# Side-chain replacements in a minibinder against a DUF488 protein

Target, a DUF488 domain-containing protein from *Caenispirillum salinarum*: MAGLFTIGYEGASLDAFLDELGRAGVTLVVDVRDHPWSRRPEFCRRRLEEALAARGVAYRHDKALGNPKAGREAAKAGDMQAYRAIMAARLASATGVASVARIAEECAHRDIALLCMERNPDMCHRSIVAAAIHAVGAPIPCHLRPGAQLNLL

Starting minibinder, 77 residues: MDERTARELARIMRRRARRLEREGVPPEEQIRYYRSMLAFLEEMIEFASEAARPLLRAARENVARRLEAAERRRRRR

This is the structural model for those sequences.
């Protein structure tokens, strides 16, 4: 009965991000950034985990599902074929299959959001990861959009 | 993908397929799930070792048969 969600923090305040997770009923955030760091310190691993915990949301980083440097570079260059191949190779690994299966099993009893930076999920690796998790047993993914707070900076 | 990982993925796919049918998921919904399973299996076959490939192809054939059956059930409605 639980759901699979994705969420990106680009262009959203920390509060808007946390509010959206709360509205969706998310109780676990799985951070699928290859490196869980941000120029915005509130979204670095330690600070984000503390903020989530204050809202009753658990946090886990899963590097096996991250978009490695080569994948990020391929996407930036517009080479979507290379980008998809790099992510597929990561998902084909033993750790990739194990991570995907674990999250799909956990979706049986809790609402889980995959986290990365990008606002638009269409070209983000979290969509590829979510599709893989769905393929092995999770519900159809729902891509959350935190309330927009456009920064003038 | 090595043979051990492919056995694990094949087992996961078979368990999911059986669960969908046991739980009485409507044919329209089963079709969507089977298509997602096939797409993922086809991608993983491209990364499969020689030893792993037959395991994934067998899993793909099983899901493909279930998809065809679900499509026939939907058409009879």

The site is largely helical and rich in alanine and valine. Binder helix 1 runs past target Ala94, Val97 and Val136, while helix 2 covers target Ala85 to Ala92 and Ala132 to Ile140. All structures and outcomes here come from computation, and none from experiment. Each round modifies the best design so far, called the parent sequence.

## Round 1: Ile12→Glu/Phe47→His/Glu50→Pro

Binder Ile12 rests on target Val136 and Phe47 on target Ala85, Ala88 and Ala89; Glu50 has no stable contact. With these replacements, binding would probably be severely compromised. No reliable complex emerges, possibly because polar side chains suit these nonpolar patches poorly.

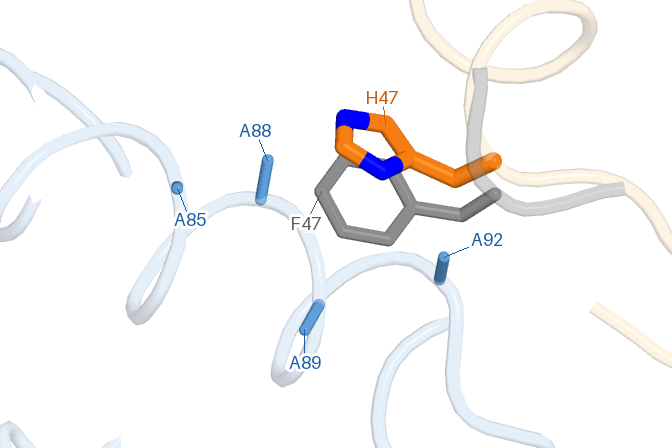
Phe47→His near target Ala85, Ala88 and Ala89, with the old side chain gray, the new one orange and target residues blue. These views use one predicted model apiece and draw its polar contacts as dashes; a bond that most other predictions lack is treated as absent in the text.

## Round 2: Glu8→Arg/Arg16→Phe/Glu46→Pro

Binder Glu8 grazes target Val97, Arg16 meets target Val136 and Gly137, and Glu46 has no lasting partner. The prediction is a better binder, which becomes the parent sequence. Arg8 reaches target Ala98, Phe16 lies on target Gly137, and Pro46 stays unengaged. Binder Tyr33 gains a hydrogen bond to the target Ala138 backbone and Ser36 meets target Ala135, so the benefit may be partly indirect.

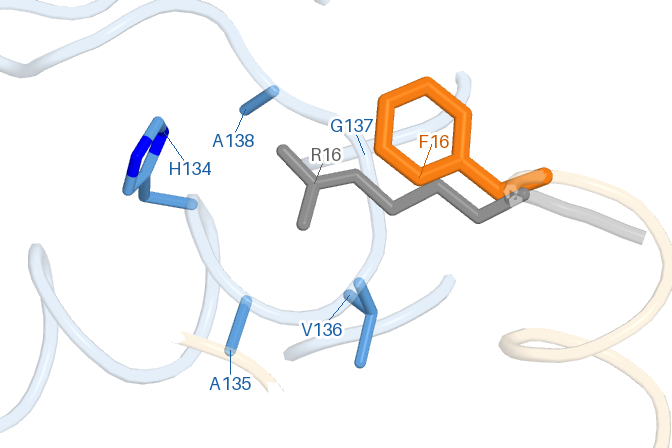
Arg16→Phe beside target Val136 and Gly137.

## Round 3: Met1→Asn/Glu43→Gly/Phe47→Tyr

Binder Met1 touches target Ala92, Glu43 brushes target Ala88, and Phe47 spans the target alanines from 85 to 92. The replacements may leave the binder far less potent in predicted binding. The pose shifts, Asn1 and Gly43 disengage, and Tyr47 keeps only target Ala92. A new salt bridge from binder Arg8 to target Glu105 apparently cannot offset the lost packing.

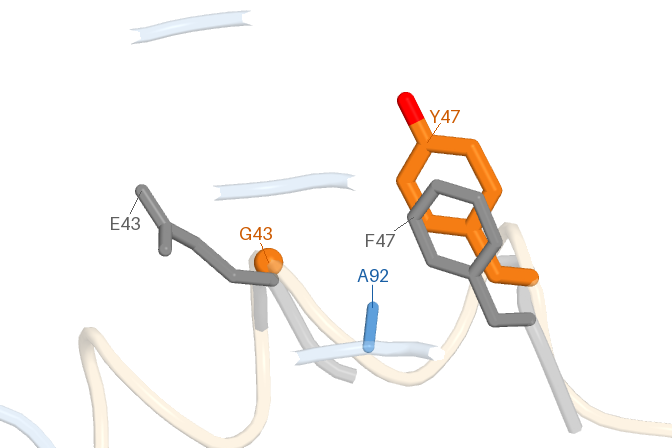
Phe47→Tyr/Glu43→Gly near target Ala92, with the old binder superposed on the new pose.

## Round 4: Arg8→Met/Met37→Val/Glu43→Asp

Binder Arg8 contacts target Ala98, while Met37 and Glu43 skim target Ala135 and Ala88, respectively. If these replacements were made, binding would be expected to suffer greatly. Val37 meets target Ala135 and Asp43 forms a salt bridge with target Arg84, but Met8 only grazes target Val97. Loss of the contacts gained in round 2 may outweigh the additions.

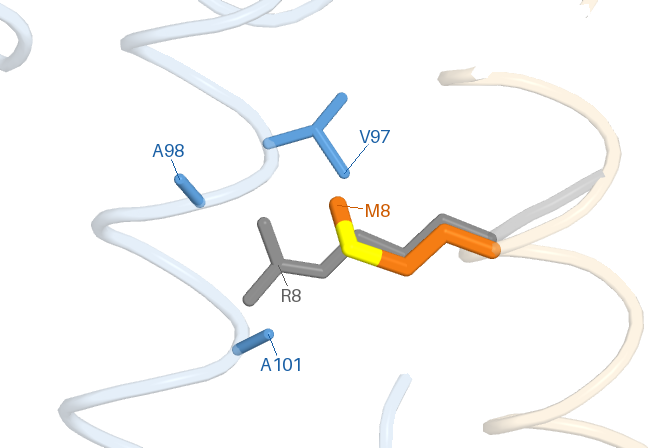
Arg8→Met near target Val97, Ala98 and Ala101.

## Round 5: Ile12→Val/Phe40→Met/Phe47→Met

Binder Ile12 touches target Val136, Phe40 lies against target Leu91, Ala132 and Ala135, and Phe47 covers the alanine patch. The computed result is a much worse binder. Val12 adds target Ala101, but Met40 trades target Leu91 for Val136, and Met47 retains only target Ala88 and Ala89. Removing both rings may loosen the packing of helix 2.

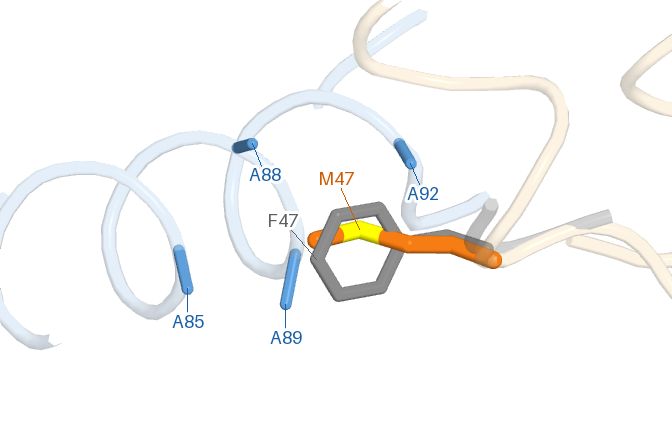
Phe47→Met over target Ala85, Ala88, Ala89 and Ala92.

## Round 6: Leu9→Tyr/Ile12→Thr/Tyr33→Asn

Binder Leu9 skims target Val97 and Val136, and Ile12 contacts the latter. Tyr33 leans on target His134 and bonds to the target Ala138 backbone. Predicted potency falls far below that of the parent sequence. Tyr9 hydrogen-bonds to the target Leu91 backbone and Asn33 to target His134, while Thr12 stays on target Val136. These bonds may not repay the cost of burying polar groups.

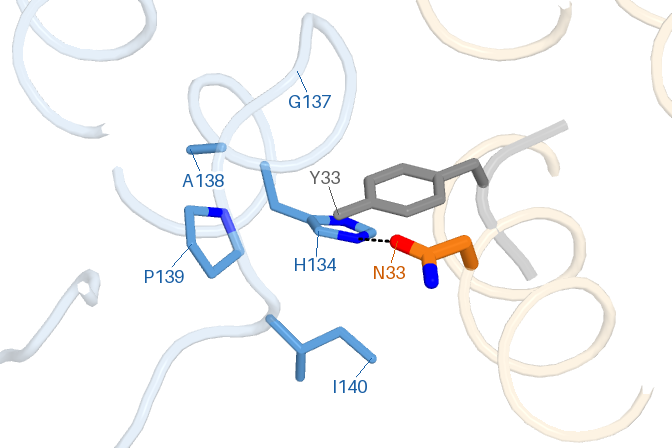
Tyr33→Asn near target His134, Ala138 and Ile140.

## Round 7: Thr5→Tyr/Ile12→Leu/Met44→Val

Binder Thr5 contacts target Ala94 and Val97, Ile12 target Val136, and Met44 target Ala88, Leu91 and Ala92. With these replacements, binding would probably be badly impaired. Tyr5 keeps the same partners and Leu12 moves to target Ala101 and Glu105. Val44 reaches only target Ala92, suggesting that it is too short here.

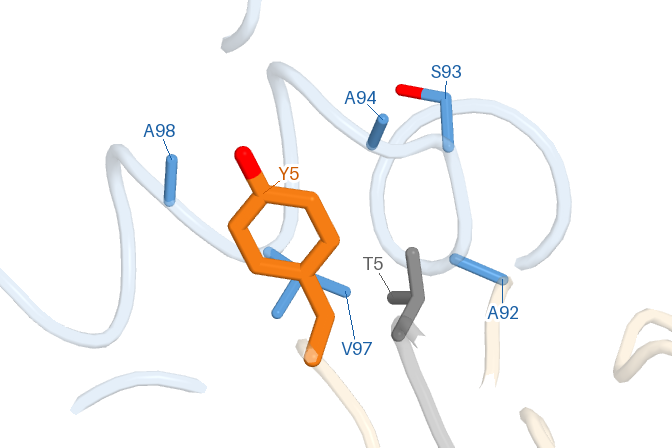
Thr5→Tyr beside target Ala94 and Val97.

## Round 8: Ile12→Leu/Phe16→Trp/Glu43→Phe/Phe47→Met

Binder Ile12 and Phe16 touch target Val136 and Gly137, respectively; Glu43 brushes target Ala88, and Phe47 covers the alanine patch. The modelled result is a better binder, carried forward as the parent sequence.

Trp16 spreads over target Met1, Val136, Gly137 and Ala138 and hydrogen-bonds to the target His134 backbone. Phe43 engages target Arg84, Ala88 and Ile128. Leu12 moves to target Ala101, and Met47 holds target Ala88, Ala89 and Ala92. The new rings plausibly bury more surface, although no replacement is tested alone.

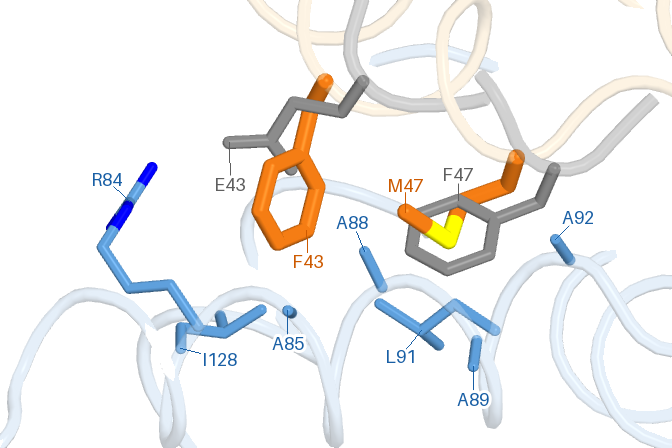
Phe47→Met/Glu43→Phe near target Arg84, Ala88, Ala92 and Ile128.

## Round 9: Met13→Ile/Leu38→Val/Phe40→His

Binder Met13 sits on target Ala135 and Val136, and Phe40 on target Ala132 and Ala135; Leu38 has no persistent contact. The replacements are expected to render binding much less potent. In a different pose, Ile13 disengages, while His40 meets target Val97 and Val100 and hydrogen-bonds to the target Leu91 backbone. Lost packing around target Ala135 may underlie the rearrangement.

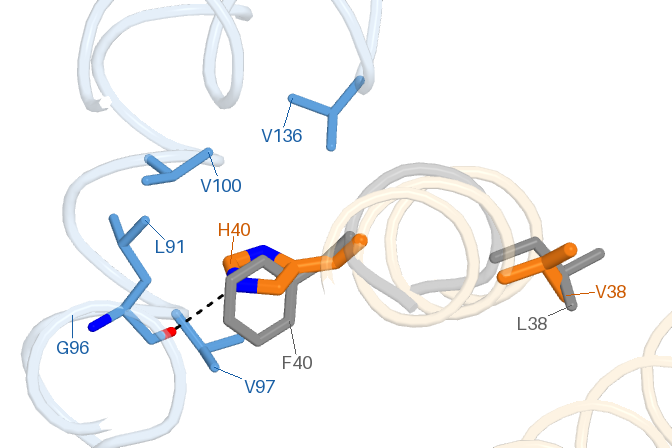
Phe40→His/Leu38→Val with target Leu91, Val97 and Val100, the old binder superposed on the new pose.

## Round 10: Thr5→Ala/Glu23→Asp/Arg32→Glu/Ser36→Asp

Binder Thr5 touches target Val97, Glu23 and Arg32 graze target Met1 and Ile140, respectively, and Ser36 hydrogen-bonds to target His134. Were these replaced, binding would probably be greatly weakened. Ala5 and Asp36 preserve their positions' contacts, and Asp23 and Glu32 lose only marginal ones. The contacts do not explain so large a decline.

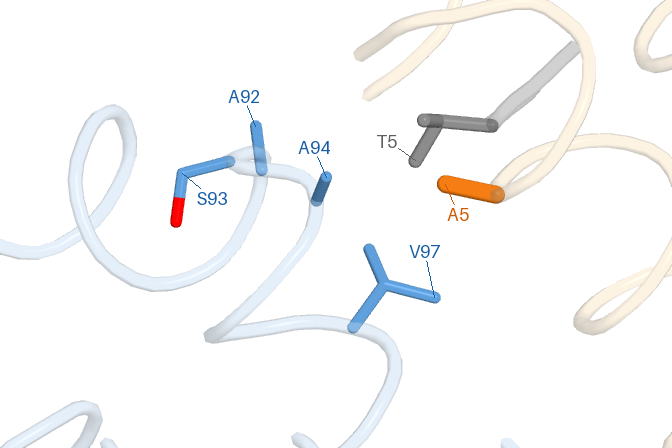
Thr5→Ala near target Ala94 and Val97.

## Round 11: Leu9→Tyr/Arg19→Met/Glu23→Gln/Met44→Asp

Binder Met44 covers target Ala88, Leu91 and Ala92. Lighter contacts join Leu9 to target Val136, Arg19 to target Met1 and Ala108, and Glu23 to target Met1. The prediction is a far worse binder, with no dependable pose. A likely contributor is the charge of Asp44 facing a nonpolar patch.

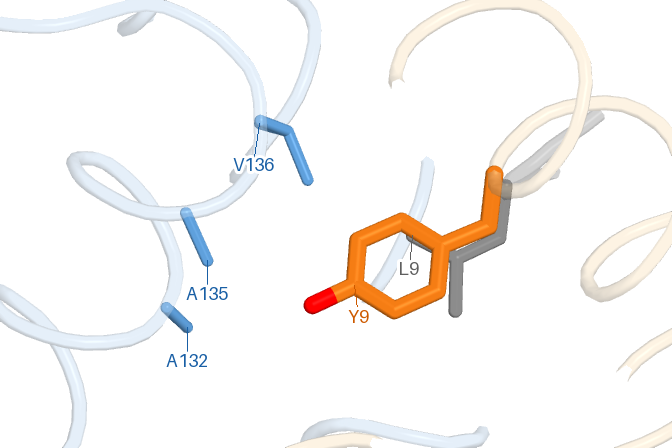
Leu9→Tyr near target Ala132, Ala135 and Val136, with the variant superposed on the parent's pose.

## Round 12: Leu12→Met/Phe40→Met/Met44→Ser

Binder Leu12 contacts target Ala101, Phe40 target Ala132 and Ala135, and Met44 the surface around target Leu91. This set is predicted to make the binder far less potent. Its placement becomes uncertain, perhaps because a small, polar serine and a flexible methionine cannot maintain the hydrophobic face of helix 2.

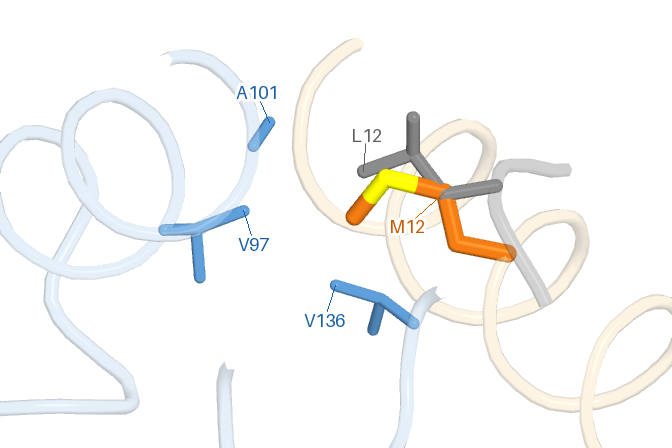
Leu12→Met near target Val97, Ala101 and Val136.

## Round 13: Trp16→Phe/Phe40→His/Ser49→Asn

Binder Trp16 engages target Met1, His134 and Val136 to Ala138, Phe40 rests on target Ala132 and Ala135, and Ser49 has no stable partner. With these replacements, binding would probably be about unchanged, and the parent sequence is retained.

Phe16 keeps target Val136 and Gly137 without the hydrogen bond, and His40 keeps both alanines. Other flat rings thus seem acceptable at both positions, and His40 alone is unlikely to explain round 9.

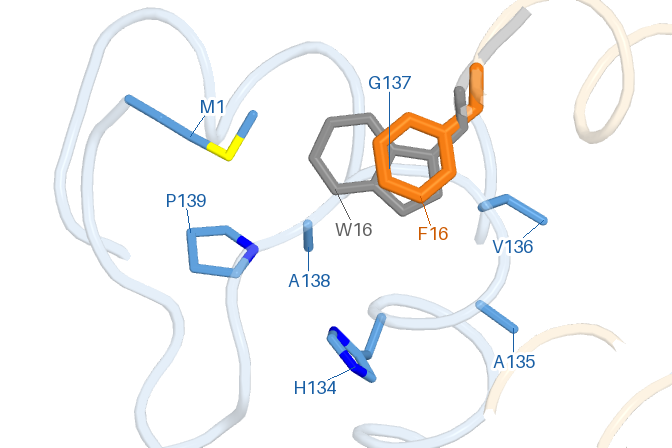
Trp16→Phe near target Met1, His134, Val136 and Gly137.

## Round 14: Arg19→Glu/Ser36→Asp/Phe40→Met/Phe43→Met

Binder Arg19 brushes target Met1 and Ala108, and Ser36 bonds to target His134. Phe40 covers target Ala132 and Ala135, and Phe43 target Arg84, Ala88 and Ile128. The computed outcome is a much worse binder, lacking a trustworthy pose. Loss of both rings, added negative charge, or the combination may be responsible.

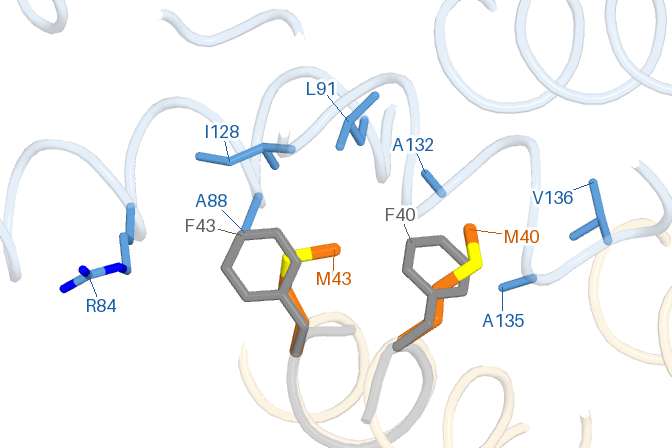
Phe43→Met/Phe40→Met near target Arg84, Ile128, Ala132 and Ala135.

## Round 15: Arg8→Leu/Met13→Ile/Glu23→Phe/Ser36→Tyr

Binder Arg8 touches target Ala98 and Met13 target Ala135 and Val136; Glu23 skims target Met1, and Ser36 bonds to target His134. Modelled potency drops sharply. Leu8 moves to target Val97, Ile13 scarcely reaches its partners, Phe23 finds none, and Tyr36 meets target His134 without the hydrogen bond. Binder Trp16, Tyr33 and Met37 also lose contacts, suggesting a poorer fit around the target loop.

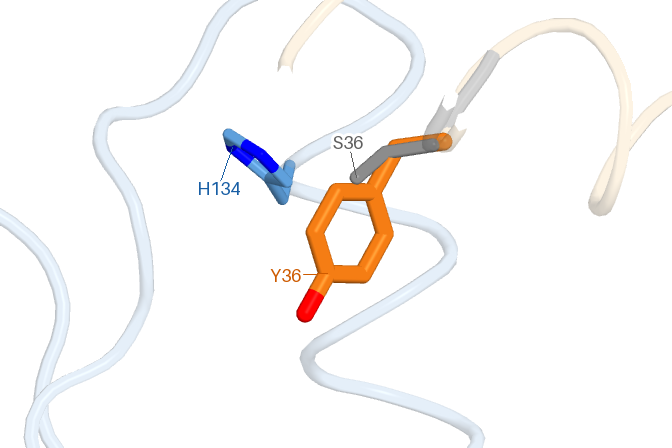
Ser36→Tyr beside target His134.

## Round 16: Met1→Leu/Met37→Ala/Phe40→Ser/Met44→Ser

Binder Met1 and Met44 share target Ala92, while Met37 and Phe40 share target Ala135. If these replacements were made, binding would be expected to deteriorate severely. No well-defined complex results, probably because alanine and serine remove much of the nonpolar bulk of helix 2.

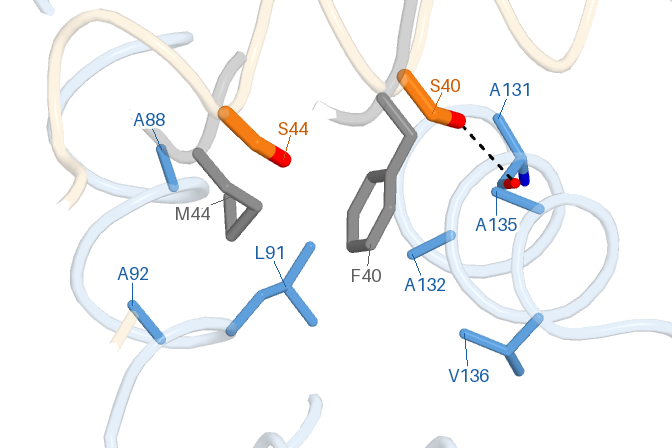
Phe40→Ser/Met44→Ser near target Ala88, Leu91, Ala132 and Ala135.

## Round 17: Met13→Pro/Glu23→Lys/Met37→Trp/Phe43→Val

Binder Met13 and Met37 meet target Ala135, Glu23 grazes target Met1, and Phe43 contacts target Arg84, Ala88 and Ile128. The prediction is a far poorer binder that cannot be placed reliably. Proline may distort helix 1, tryptophan may crowd the interface, and valine lacks the reach of phenylalanine.

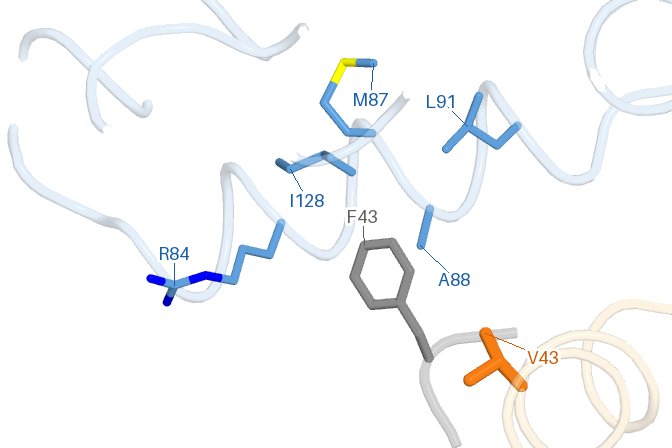
Phe43→Val near target Arg84, Ala88 and Ile128.

## The final design and what the target favors

The best design comes from round 8 and carries Glu8→Arg/Ile12→Leu/Arg16→Trp/Glu43→Phe/Glu46→Pro/Phe47→Met. It is predicted to bind better than the starting design, with a confidently modelled interface.

Final sequence: MDERTARRLARLMRRWARRLEREGVPPEEQIRYYRSMLAFLEFMIPMASEAARPLLRAARENVARRLEAAERRRRRR

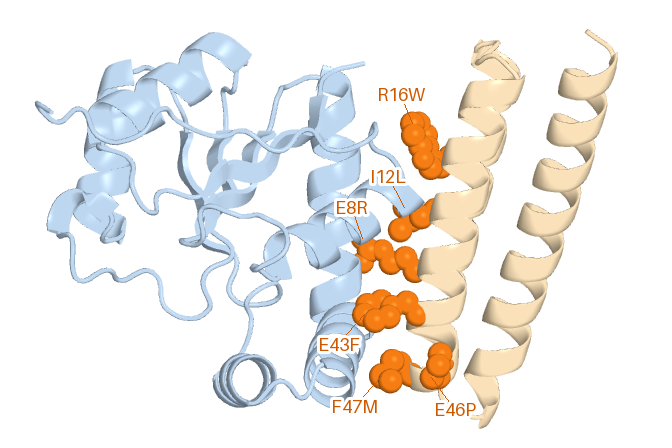
The final complex, with the target pale blue, the binder pale orange and side chains that differ from the start as orange spheres.

The predictions favor large, mostly nonpolar binder side chains over the target's small alanines and valines, although every preference is inferred from grouped replacements. On helix 1, they favor Met13 against target Ala135 and Val136, and tryptophan or phenylalanine at position 16 over target Gly137. On helix 2, they favor Tyr33 and a small, hydrogen-bonding Ser36 beside target His134, Met37 and a ring at position 40 over target Ala135, and Phe43, Met44 and methionine or phenylalanine at 47 around target Ala88.

They disfavor sets that shorten binder Met44, put isoleucine or proline at 13, remove the ring at 40 or 43, or place aspartate or tyrosine at 36. New salt bridges and hydrogen bonds are not predicted to make up for lost hydrophobic packing.